# Shaping a nanobody against a BON domain protein

The target is a BON domain-containing protein from Roseateles, and the sequence used may be just one domain of it.

Target sequence: MPAPSDADLAYMAQAALTWNPSLPPGGVRARVEAGWLTLSGEVRWHCQRQDAVNCVRHLPGIAGVNNCITVQPSATHAPFRGAT

Starting nanobody (VHH): DVQLVESGGGLVQAGGSLRLSCAASGFTLSDYVMYWGRQAPGKGREWVSGISRNGSLTAYASSVKGRFTISRDNAKNTLYLQMNNLKPEDTALYYCARPRTDTYDGLDDFYWGQGTQVTVSS

Co-folded model of the target and the binder:
Amino acid sequence: MPAPSDADLAYMAQAALTWNPSLPPGGVRARVEAGWLTLSGEVRWHCQRQDAVNCVRHLPGIAGVNNCITVQPSATHAPFRGAT
Amino acid sequence: DVQLVESGGGLVQAGGSLRLSCAASGFTLSDYVMYWGRQAPGKGREWVSGISRNGSLTAYASSVKGRFTISRDNAKNTLYLQMNNLKPEDTALYYCARPRTDTYDGLDDFYWGQGTQVTVSS
Repeated sequence: MPAPSDADLAYMAQAALTWNPSLPPGGVRARVEAGWLTLSGEVRWHCQRQDAVNCVRHLPGIAGVNNCITVQPSATHAPFRGAT
Repeated sequence: DVQLVESGGGLVQAGGSLRLSCAASGFTLSDYVMYWGRQAPGKGREWVSGISRNGSLTAYASSVKGRFTISRDNAKNTLYLQMNNLKPEDTALYYCARPRTDTYDGLDDFYWGQGTQVTVSS
């Protein structure tokens, strides 16, 4: 069977990211090259950076994940978020 | 104009099964990667499953993997979701979705239908 195309993998990854309610809207993008998935964008918290990897890392046919997501400097320590 | 019509939802007891259908019109289904998503009351839209244009790649959210199966019949322009071993937490409005663009670089908006309600009683 032929391996999944990079375009097919990108469509799968991007939908999973776009429809992940824990991620900022439009904040994380996926690109795929030769089966390698590169995540880019900016998130507020480190846990969101990990959540993005976790939601795509087991897509079939992925060679690996390059996590190029940045965390906003003022938000690298995850404070209580229930306060105003 | 692009139209997606979901059907097959209903009320089912936990452990039961349902098969959802998504009839597509206004475009050729085989040109697009297709998705199922769901939205539970009071929650955001959640990705459930996706399937490549020729069906060779399928993917699932971890919460449904092993229980749900996505498939497509491109000749009938129809997408399916077989849901087995249903749980109360699967209760949601289910809809199929198509990317608005035919390139992955612009994949940030979708066409989707009105959805079909699935309710799983304990």

The site covers a helical stretch of the target from Asp8 to Thr18, strand residues Arg29 and Ala30, and loop residues including Pro4, Trp19, Leu59 and Pro60. Numbering runs sequentially along each chain, with no antibody scheme.

All structures and outcomes here come from computer prediction, and none is measured in an assay. Each design makes swaps in the current lead, the best nanobody so far, and is compared with it.

## 1. What does Phe110Val do in CDR3?

The design is predicted to bind more weakly, and the starting nanobody remains the current lead. Its Phe110 rests against target Thr18 and Trp19, while the valine version cannot be placed reliably. Valine may be too short to cover the tryptophan ring.

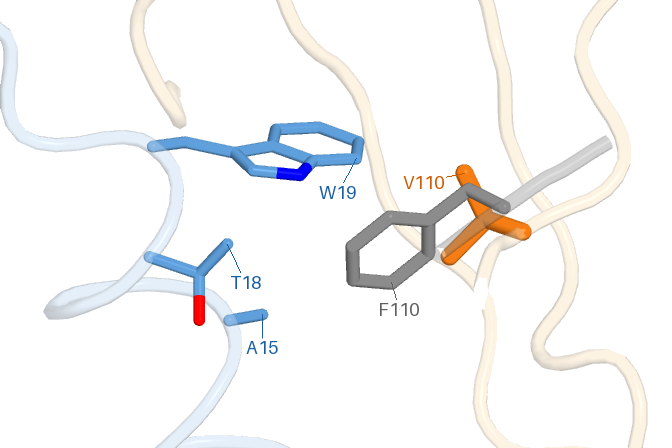
Phe110Val beside target Ala15, Thr18 and Trp19, with the old side chain gray, the new one orange and target residues blue. Each close-up shows one of several predicted models, with close polar atoms joined by dashes; some don't hold up in repeat predictions, and the text doesn't count them.

## 2. How do Tyr35Leu, Gly50Lys, Ala59Tyr and Ala97Val fare across the three CDRs?

Predicted binding is far weaker, and the swaps are dropped. In the current lead, Tyr35 lies against target Tyr11, Ala15 and Trp19, Ala97 meets that same tryptophan, and Gly50 and Ala59 graze target Met12. Larger residues may crowd this face, but no dependable pose emerges to show it.

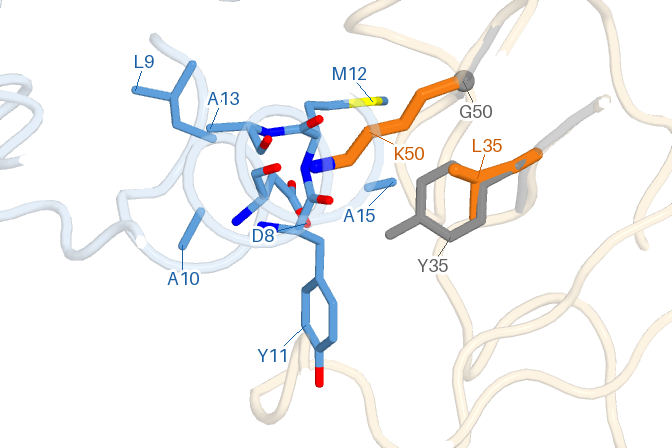
Tyr35Leu and Gly50Lys, laid onto the earlier design's pose, near target Tyr11, Met12 and Ala15.

## 3. Does Asp105Pro in CDR3 make a difference?

Predicted binding is about the same, so the current lead stays. Binder Asp105 only brushes target Arg29, whereas the proline's backbone hydrogen-bonds to that of target Gly26. Binder Asp102 and Thr103 lose their backbone hydrogen bonds to target Tyr11, so gains and losses may cancel.

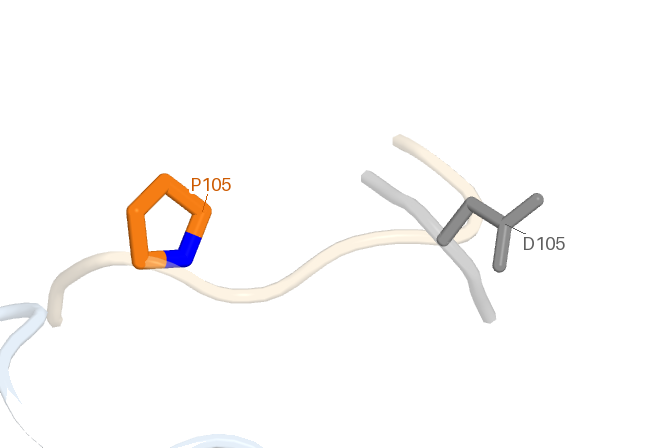
Asp105Pro, with the old binder laid onto the new pose and no target residue near enough to draw.

## 4. What happens with Tyr35Phe in CDR1 and Phe110Tyr in CDR3?

Predicted binding hardly changes, and neither swap is kept. Without a hydroxyl, binder Phe35 loses the hydrogen bond to the backbone of target Tyr11, but keeps its packing and adds target Met12. Binder Tyr110 leaves target Thr18 yet still covers Trp19. The lost hydrogen bond appears dispensable in this pairing.

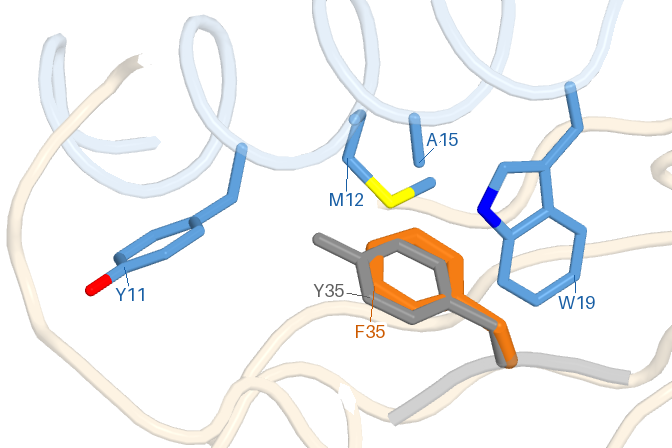
Tyr35Phe among target Tyr11, Met12, Ala15 and Trp19.

## 5. What comes of Val33Pro, Gly50Leu, Ile51Asp and Asp105Leu?

This design is predicted to bind far more weakly and is set aside. Beforehand, Val33 in CDR1 sits against target Tyr11 and Met12, and the other three residues, in CDR2 and CDR3, only skim the target. The new pose is too uncertain to read. Crowding at binder position 50 or a charge at the usually buried position 51 could contribute.

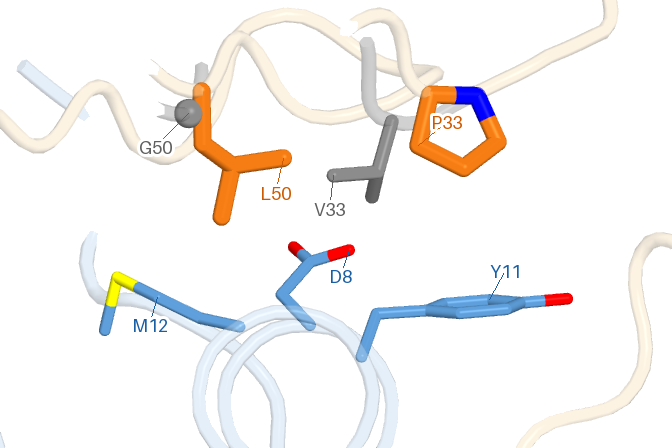
Val33Pro and Gly50Leu near target Asp8, Tyr11 and Met12.

## 6. How does Tyr35Leu combine with Phe110Ile?

The design is predicted to bind about as tightly, leaving the current lead in place. Binder Leu35 gives up the tyrosine's hydrogen bond but still meets target Tyr11, Ala15 and Trp19. Binder Ile110 keeps target Trp19 and loses Thr18. Sizeable aliphatic side chains seem able to stand in for these rings.

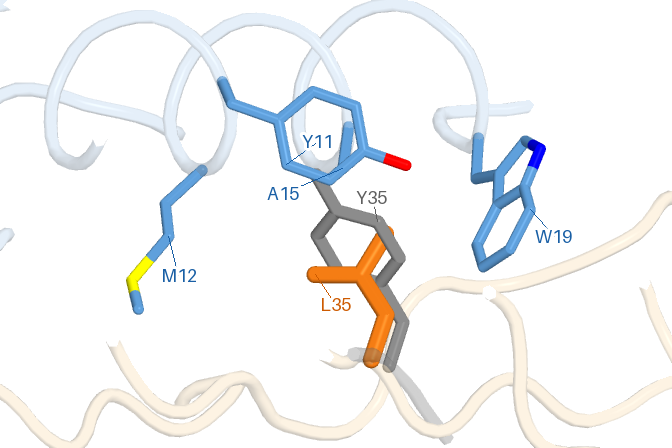
Tyr35Leu with target Tyr11, Met12, Ala15 and Trp19.

## 7. What do Gly106Asp and Phe110Tyr do in CDR3?

Predicted binding stays level, and the swaps are not adopted. Binder Gly106 has no lasting contact, and the aspartate merely grazes target Thr18. Binder Tyr110 trades target Thr18 for Ala15 while holding Trp19. Nearby, the loop's backbone loses hydrogen bonding to target Tyr11 and gains it at Thr18, perhaps an even exchange.

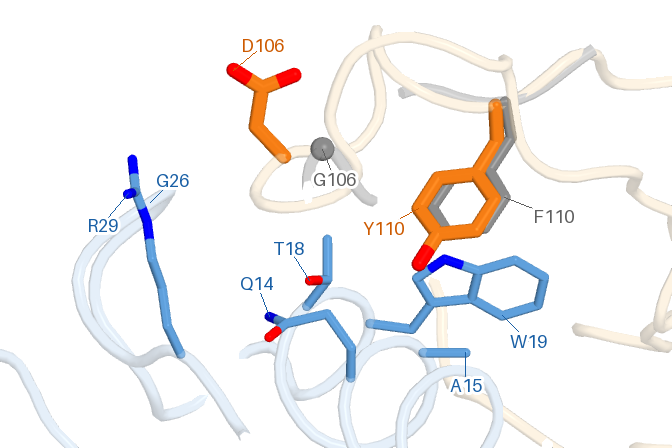
Phe110Tyr and Gly106Asp near target Ala15, Thr18, Trp19 and Arg29.

## 8. What about Asp102Thr with Phe110Tyr in CDR3?

Predicted binding is stronger, and this design becomes the current lead. Binder Tyr110 again lies on target Ala15 and Trp19. Binder position 102 loses its backbone hydrogen bond to target Tyr11, but neighbouring Thr101 now bonds to that tyrosine through both backbone and side chain. Earlier pairings with Phe110Tyr are neutral, which hints at Asp102Thr or the combination, though neither swap is tested alone.

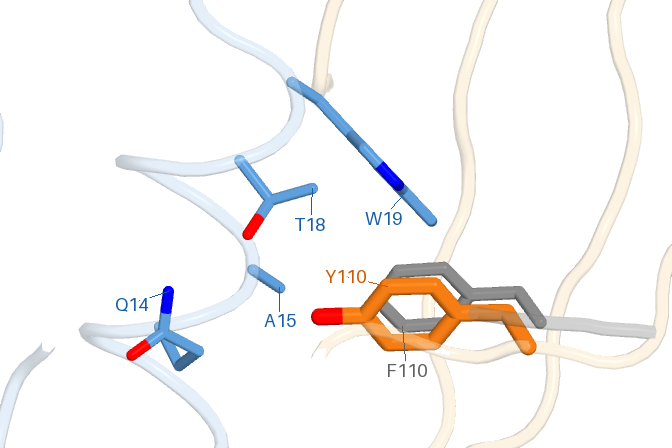
Phe110Tyr beside target Gln14, Ala15, Thr18 and Trp19.

## 9. How do Ser52Met and Ala59Leu fare in CDR2?

The design is predicted to bind more weakly and is dropped. Binder Ser52 touches only target Asp8, while methionine also reaches target Pro4, Leu9, Met12 and Leu59. The new leucine presses on target Met12, His58 and Leu59, where alanine makes little contact. However, binder Leu57 loses target Leu9 and Met12, suggesting that the added bulk displaces a well-placed neighbour.

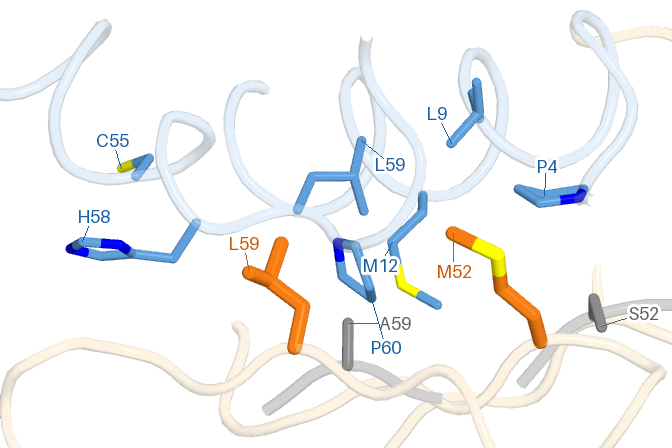
Ser52Met and Ala59Leu near target Pro4, Leu9, Met12, His58 and Leu59.

## 10. What follows from Thr101Ser, Gly106Pro, Leu107Arg and Asp108Met in CDR3?

This design is predicted to bind more tightly, and all four swaps carry forward. Binder Pro106 replaces a backbone hydrogen bond to target Arg29 with packing against Gln14 and Arg29. Binder Met108 gives up the aspartate's salt bridge to that arginine and leans on target Tyr11, to which binder Ser101 keeps only a backbone bond.

Binder Arg107 settles against target Arg29 despite their like charges. A stiffer loop and new nonpolar packing may outweigh that repulsion, but no single swap can be credited.

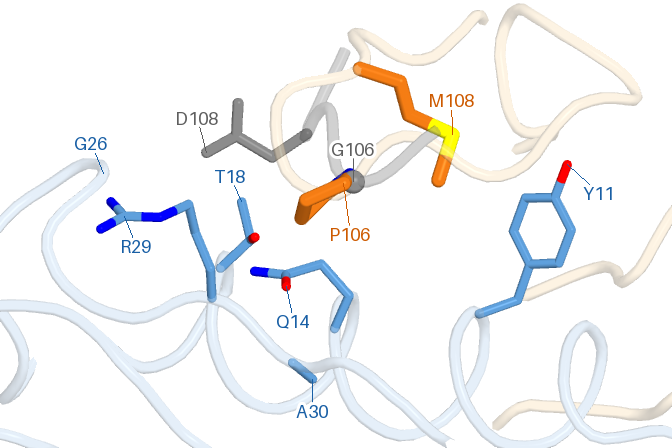
Gly106Pro and Asp108Met with target Tyr11, Gln14, Thr18 and Arg29.

## 11. Do Asn54Ser in CDR2 and Thr103Glu in CDR3 change anything?

Predicted binding is stronger, making this the current lead. Binder position 54 loses a faint touch on target Met1, and Glu103 makes the same backbone hydrogen bond to target Tyr11 as threonine. These contacts do not explain the gain.

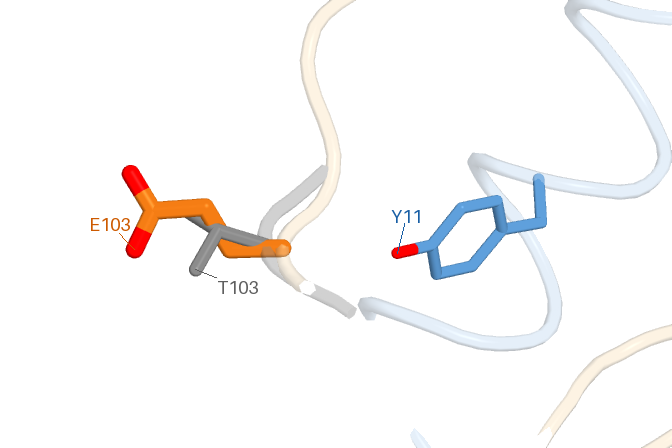
Thr103Glu beside target Tyr11.

## 12. What happens with Gly50Met in CDR2 and Glu103Val in CDR3?

Predicted binding is much weaker, so the current lead stands. Binder Val103 retains the backbone bond to target Tyr11. Binder Met50 presses on target Met12, which glycine scarcely reaches, but binder Val33, Tyr35 and Trp47 lose packing against target Met12, Tyr11 and Ala15, respectively. A large residue here may wedge the surfaces apart, consistent with designs 2 and 5, although other swaps always accompany it.

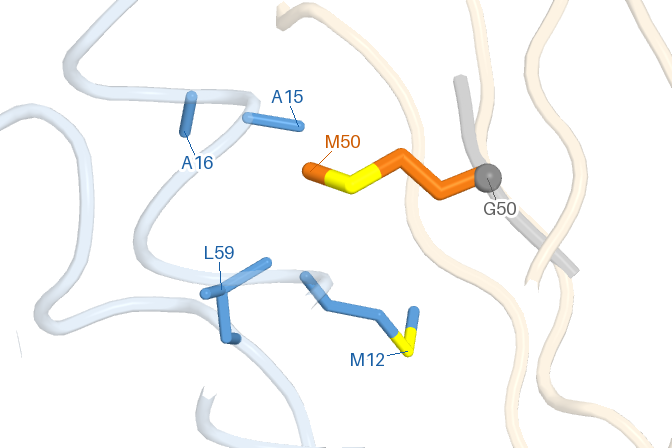
Gly50Met near target Met12, Ala15, Ala16 and Leu59.

## 13. How does Ser52Asn in CDR2 combine with Tyr104Gln in CDR3?

The design is predicted to bind far more weakly and is not kept. Binder Asn52 adds a hydrogen bond to target Asp8. Binder Gln104 preserves the tyrosine's hydrogen bonds to target Gln14 and Ala30, but loses its packing and backbone bond at target Tyr11. Binder Tyr35 also stops packing there, so a looser hold on that ring is a plausible cause.

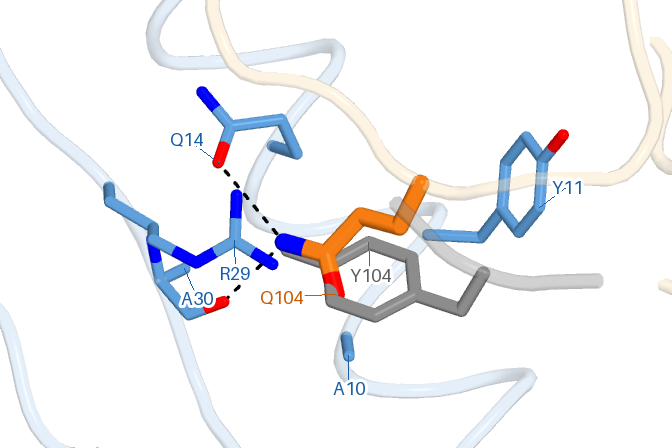
Tyr104Gln among target Ala10, Tyr11, Gln14 and Ala30.

## 14. What do Tyr35Val in CDR1 and Pro106Ile in CDR3 do?

They make predicted binding much weaker and are discarded. Binder Val35 reaches only target Trp19, losing Tyr11 and Ala15, while binder Ile106 keeps target Arg29 but loses Gln14. Valine may be too small for a space that leucine and phenylalanine can fill, and losing proline's rigidity could also matter.

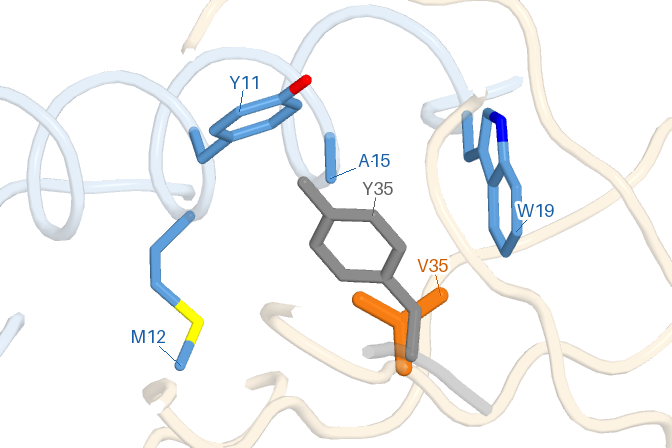
Tyr35Val with target Tyr11, Met12, Ala15 and Trp19.

## 15. What comes of Tyr104Phe and Tyr110Arg in CDR3?

Predicted binding is far weaker, and the current lead is unchanged. Binder Phe104 keeps most of its ring packing, but has no hydroxyl to hydrogen-bond with target Gln14 or the Ala30 backbone. Binder Arg110 still lies on target Trp19, though framework Trp47 loses its backbone bond to that residue and binder Pro106 loses its packing. Either the missing hydroxyl or the new charge could be responsible.

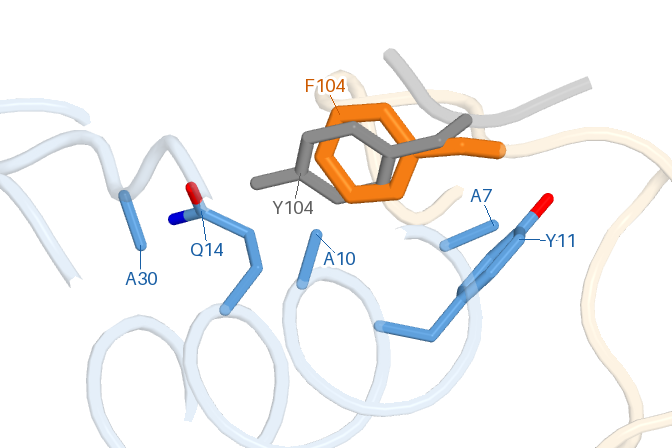
Tyr104Phe near target Ala10, Tyr11, Gln14 and Ala30.

## 16. What does Arg53Lys do in CDR2?

Predicted binding is essentially unchanged, so the swap is not kept. The arginine's salt bridge to target Asp8 disappears and lysine finds no stable partner, while binder Leu57 comes to rest on that aspartate. The salt bridge seems to add little overall.

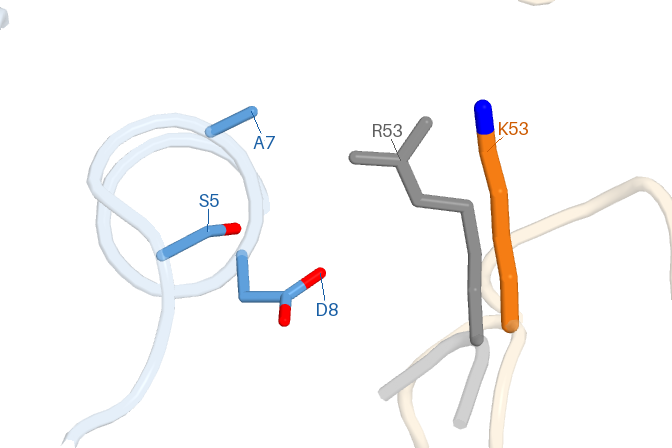
Arg53Lys beside target Ser5, Ala7 and Asp8.

## 17. What does Arg53Ser do at the same position?

The design is predicted to bind more tightly and becomes the current lead. Serine also forgoes the salt bridge without finding a partner, and binder Leu57 again meets target Asp8. Since lysine does likewise, these contacts do not explain the gain. A small, uncharged residue may simply be easier to accommodate.

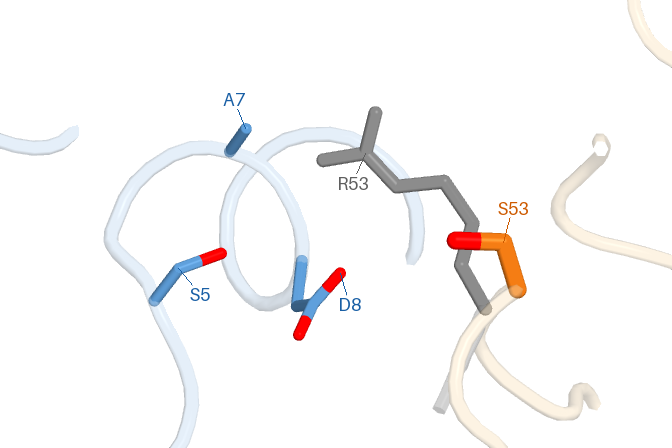
Arg53Ser beside target Ser5, Ala7 and Asp8.

## 18. How does Val33Ala in CDR1 fare with Ser101Ile, Thr102Pro and Tyr104Phe in CDR3?

Predicted binding is much weaker, and none of the swaps is kept. Binder Ala33 loses the valine's packing against target Tyr11 and Met12, and binder Phe104 again lacks hydrogen bonds to target Gln14 and Ala30. Binder positions 101 and 102 only brush target Tyr11 before and after. The lost contacts are plausible causes, but the swaps cannot be separated.

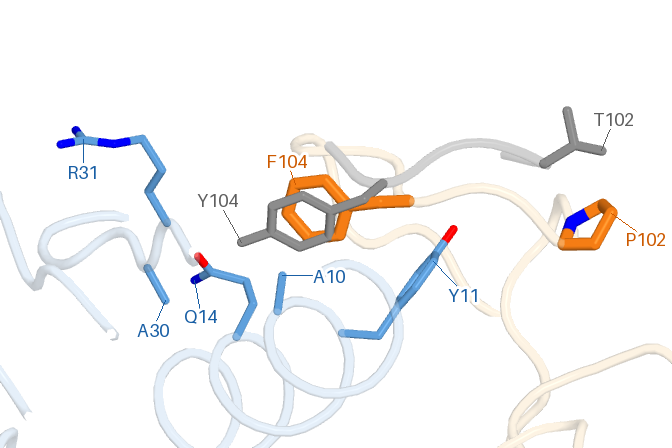
Tyr104Phe and Thr102Pro near target Ala10, Tyr11, Gln14 and Ala30.

## What this target wants from a binder

Design 17 is the best overall, with a confidently modelled interface and much stronger predicted binding than the start. It carries Arg53Ser, Asn54Ser, Thr101Ser, Asp102Thr, Thr103Glu, Gly106Pro, Leu107Arg, Asp108Met and Phe110Tyr.

Final nanobody: DVQLVESGGGLVQAGGSLRLSCAASGFTLSDYVMYWGRQAPGKGREWVSGISSSGSLTAYASSVKGRFTISRDNAKNTLYLQMNNLKPEDTALYYCARPRSTEYDPRMDYYWGQGTQVTVSS

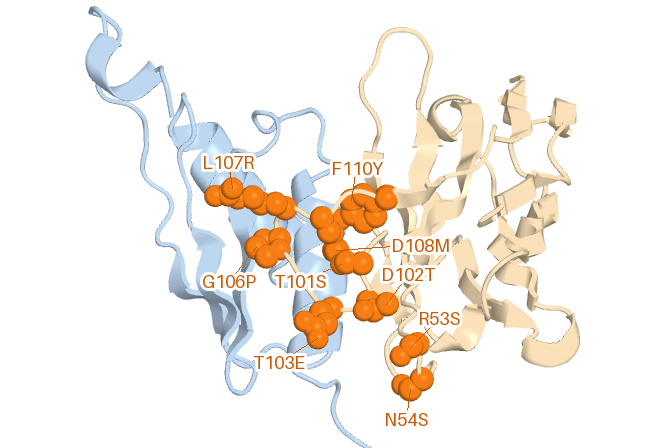
The final complex, with the target pale blue, the binder pale orange and side chains that differ from the start as orange spheres.

The predictions favor a close-fitting nonpolar surface over target Tyr11, Met12, Ala15 and Trp19. Binder Val33, Tyr35, Trp47, Leu57, Ala97, Pro99, Met108 and Tyr110 supply it. Positions 35 and 110 suit a ring or a sizeable aliphatic side chain.

In CDR3, the favored designs keep Tyr104, whose ring meets target Tyr11 and whose side chain hydrogen-bonds to target Gln14 and Ala30. They combine it with Pro106 and backbone hydrogen bonding to target Tyr11. In CDR2, serine is favored over arginine or lysine at position 53, and the best design keeps none of the starting salt bridges.

The predictions argue against bulk at binder positions 50, 52 and 59, valine at 35 or 110, and replacing Tyr104, although most of these warnings come from combined swaps. Around target Met12 especially, they favor small residues that leave their neighbours' packing intact.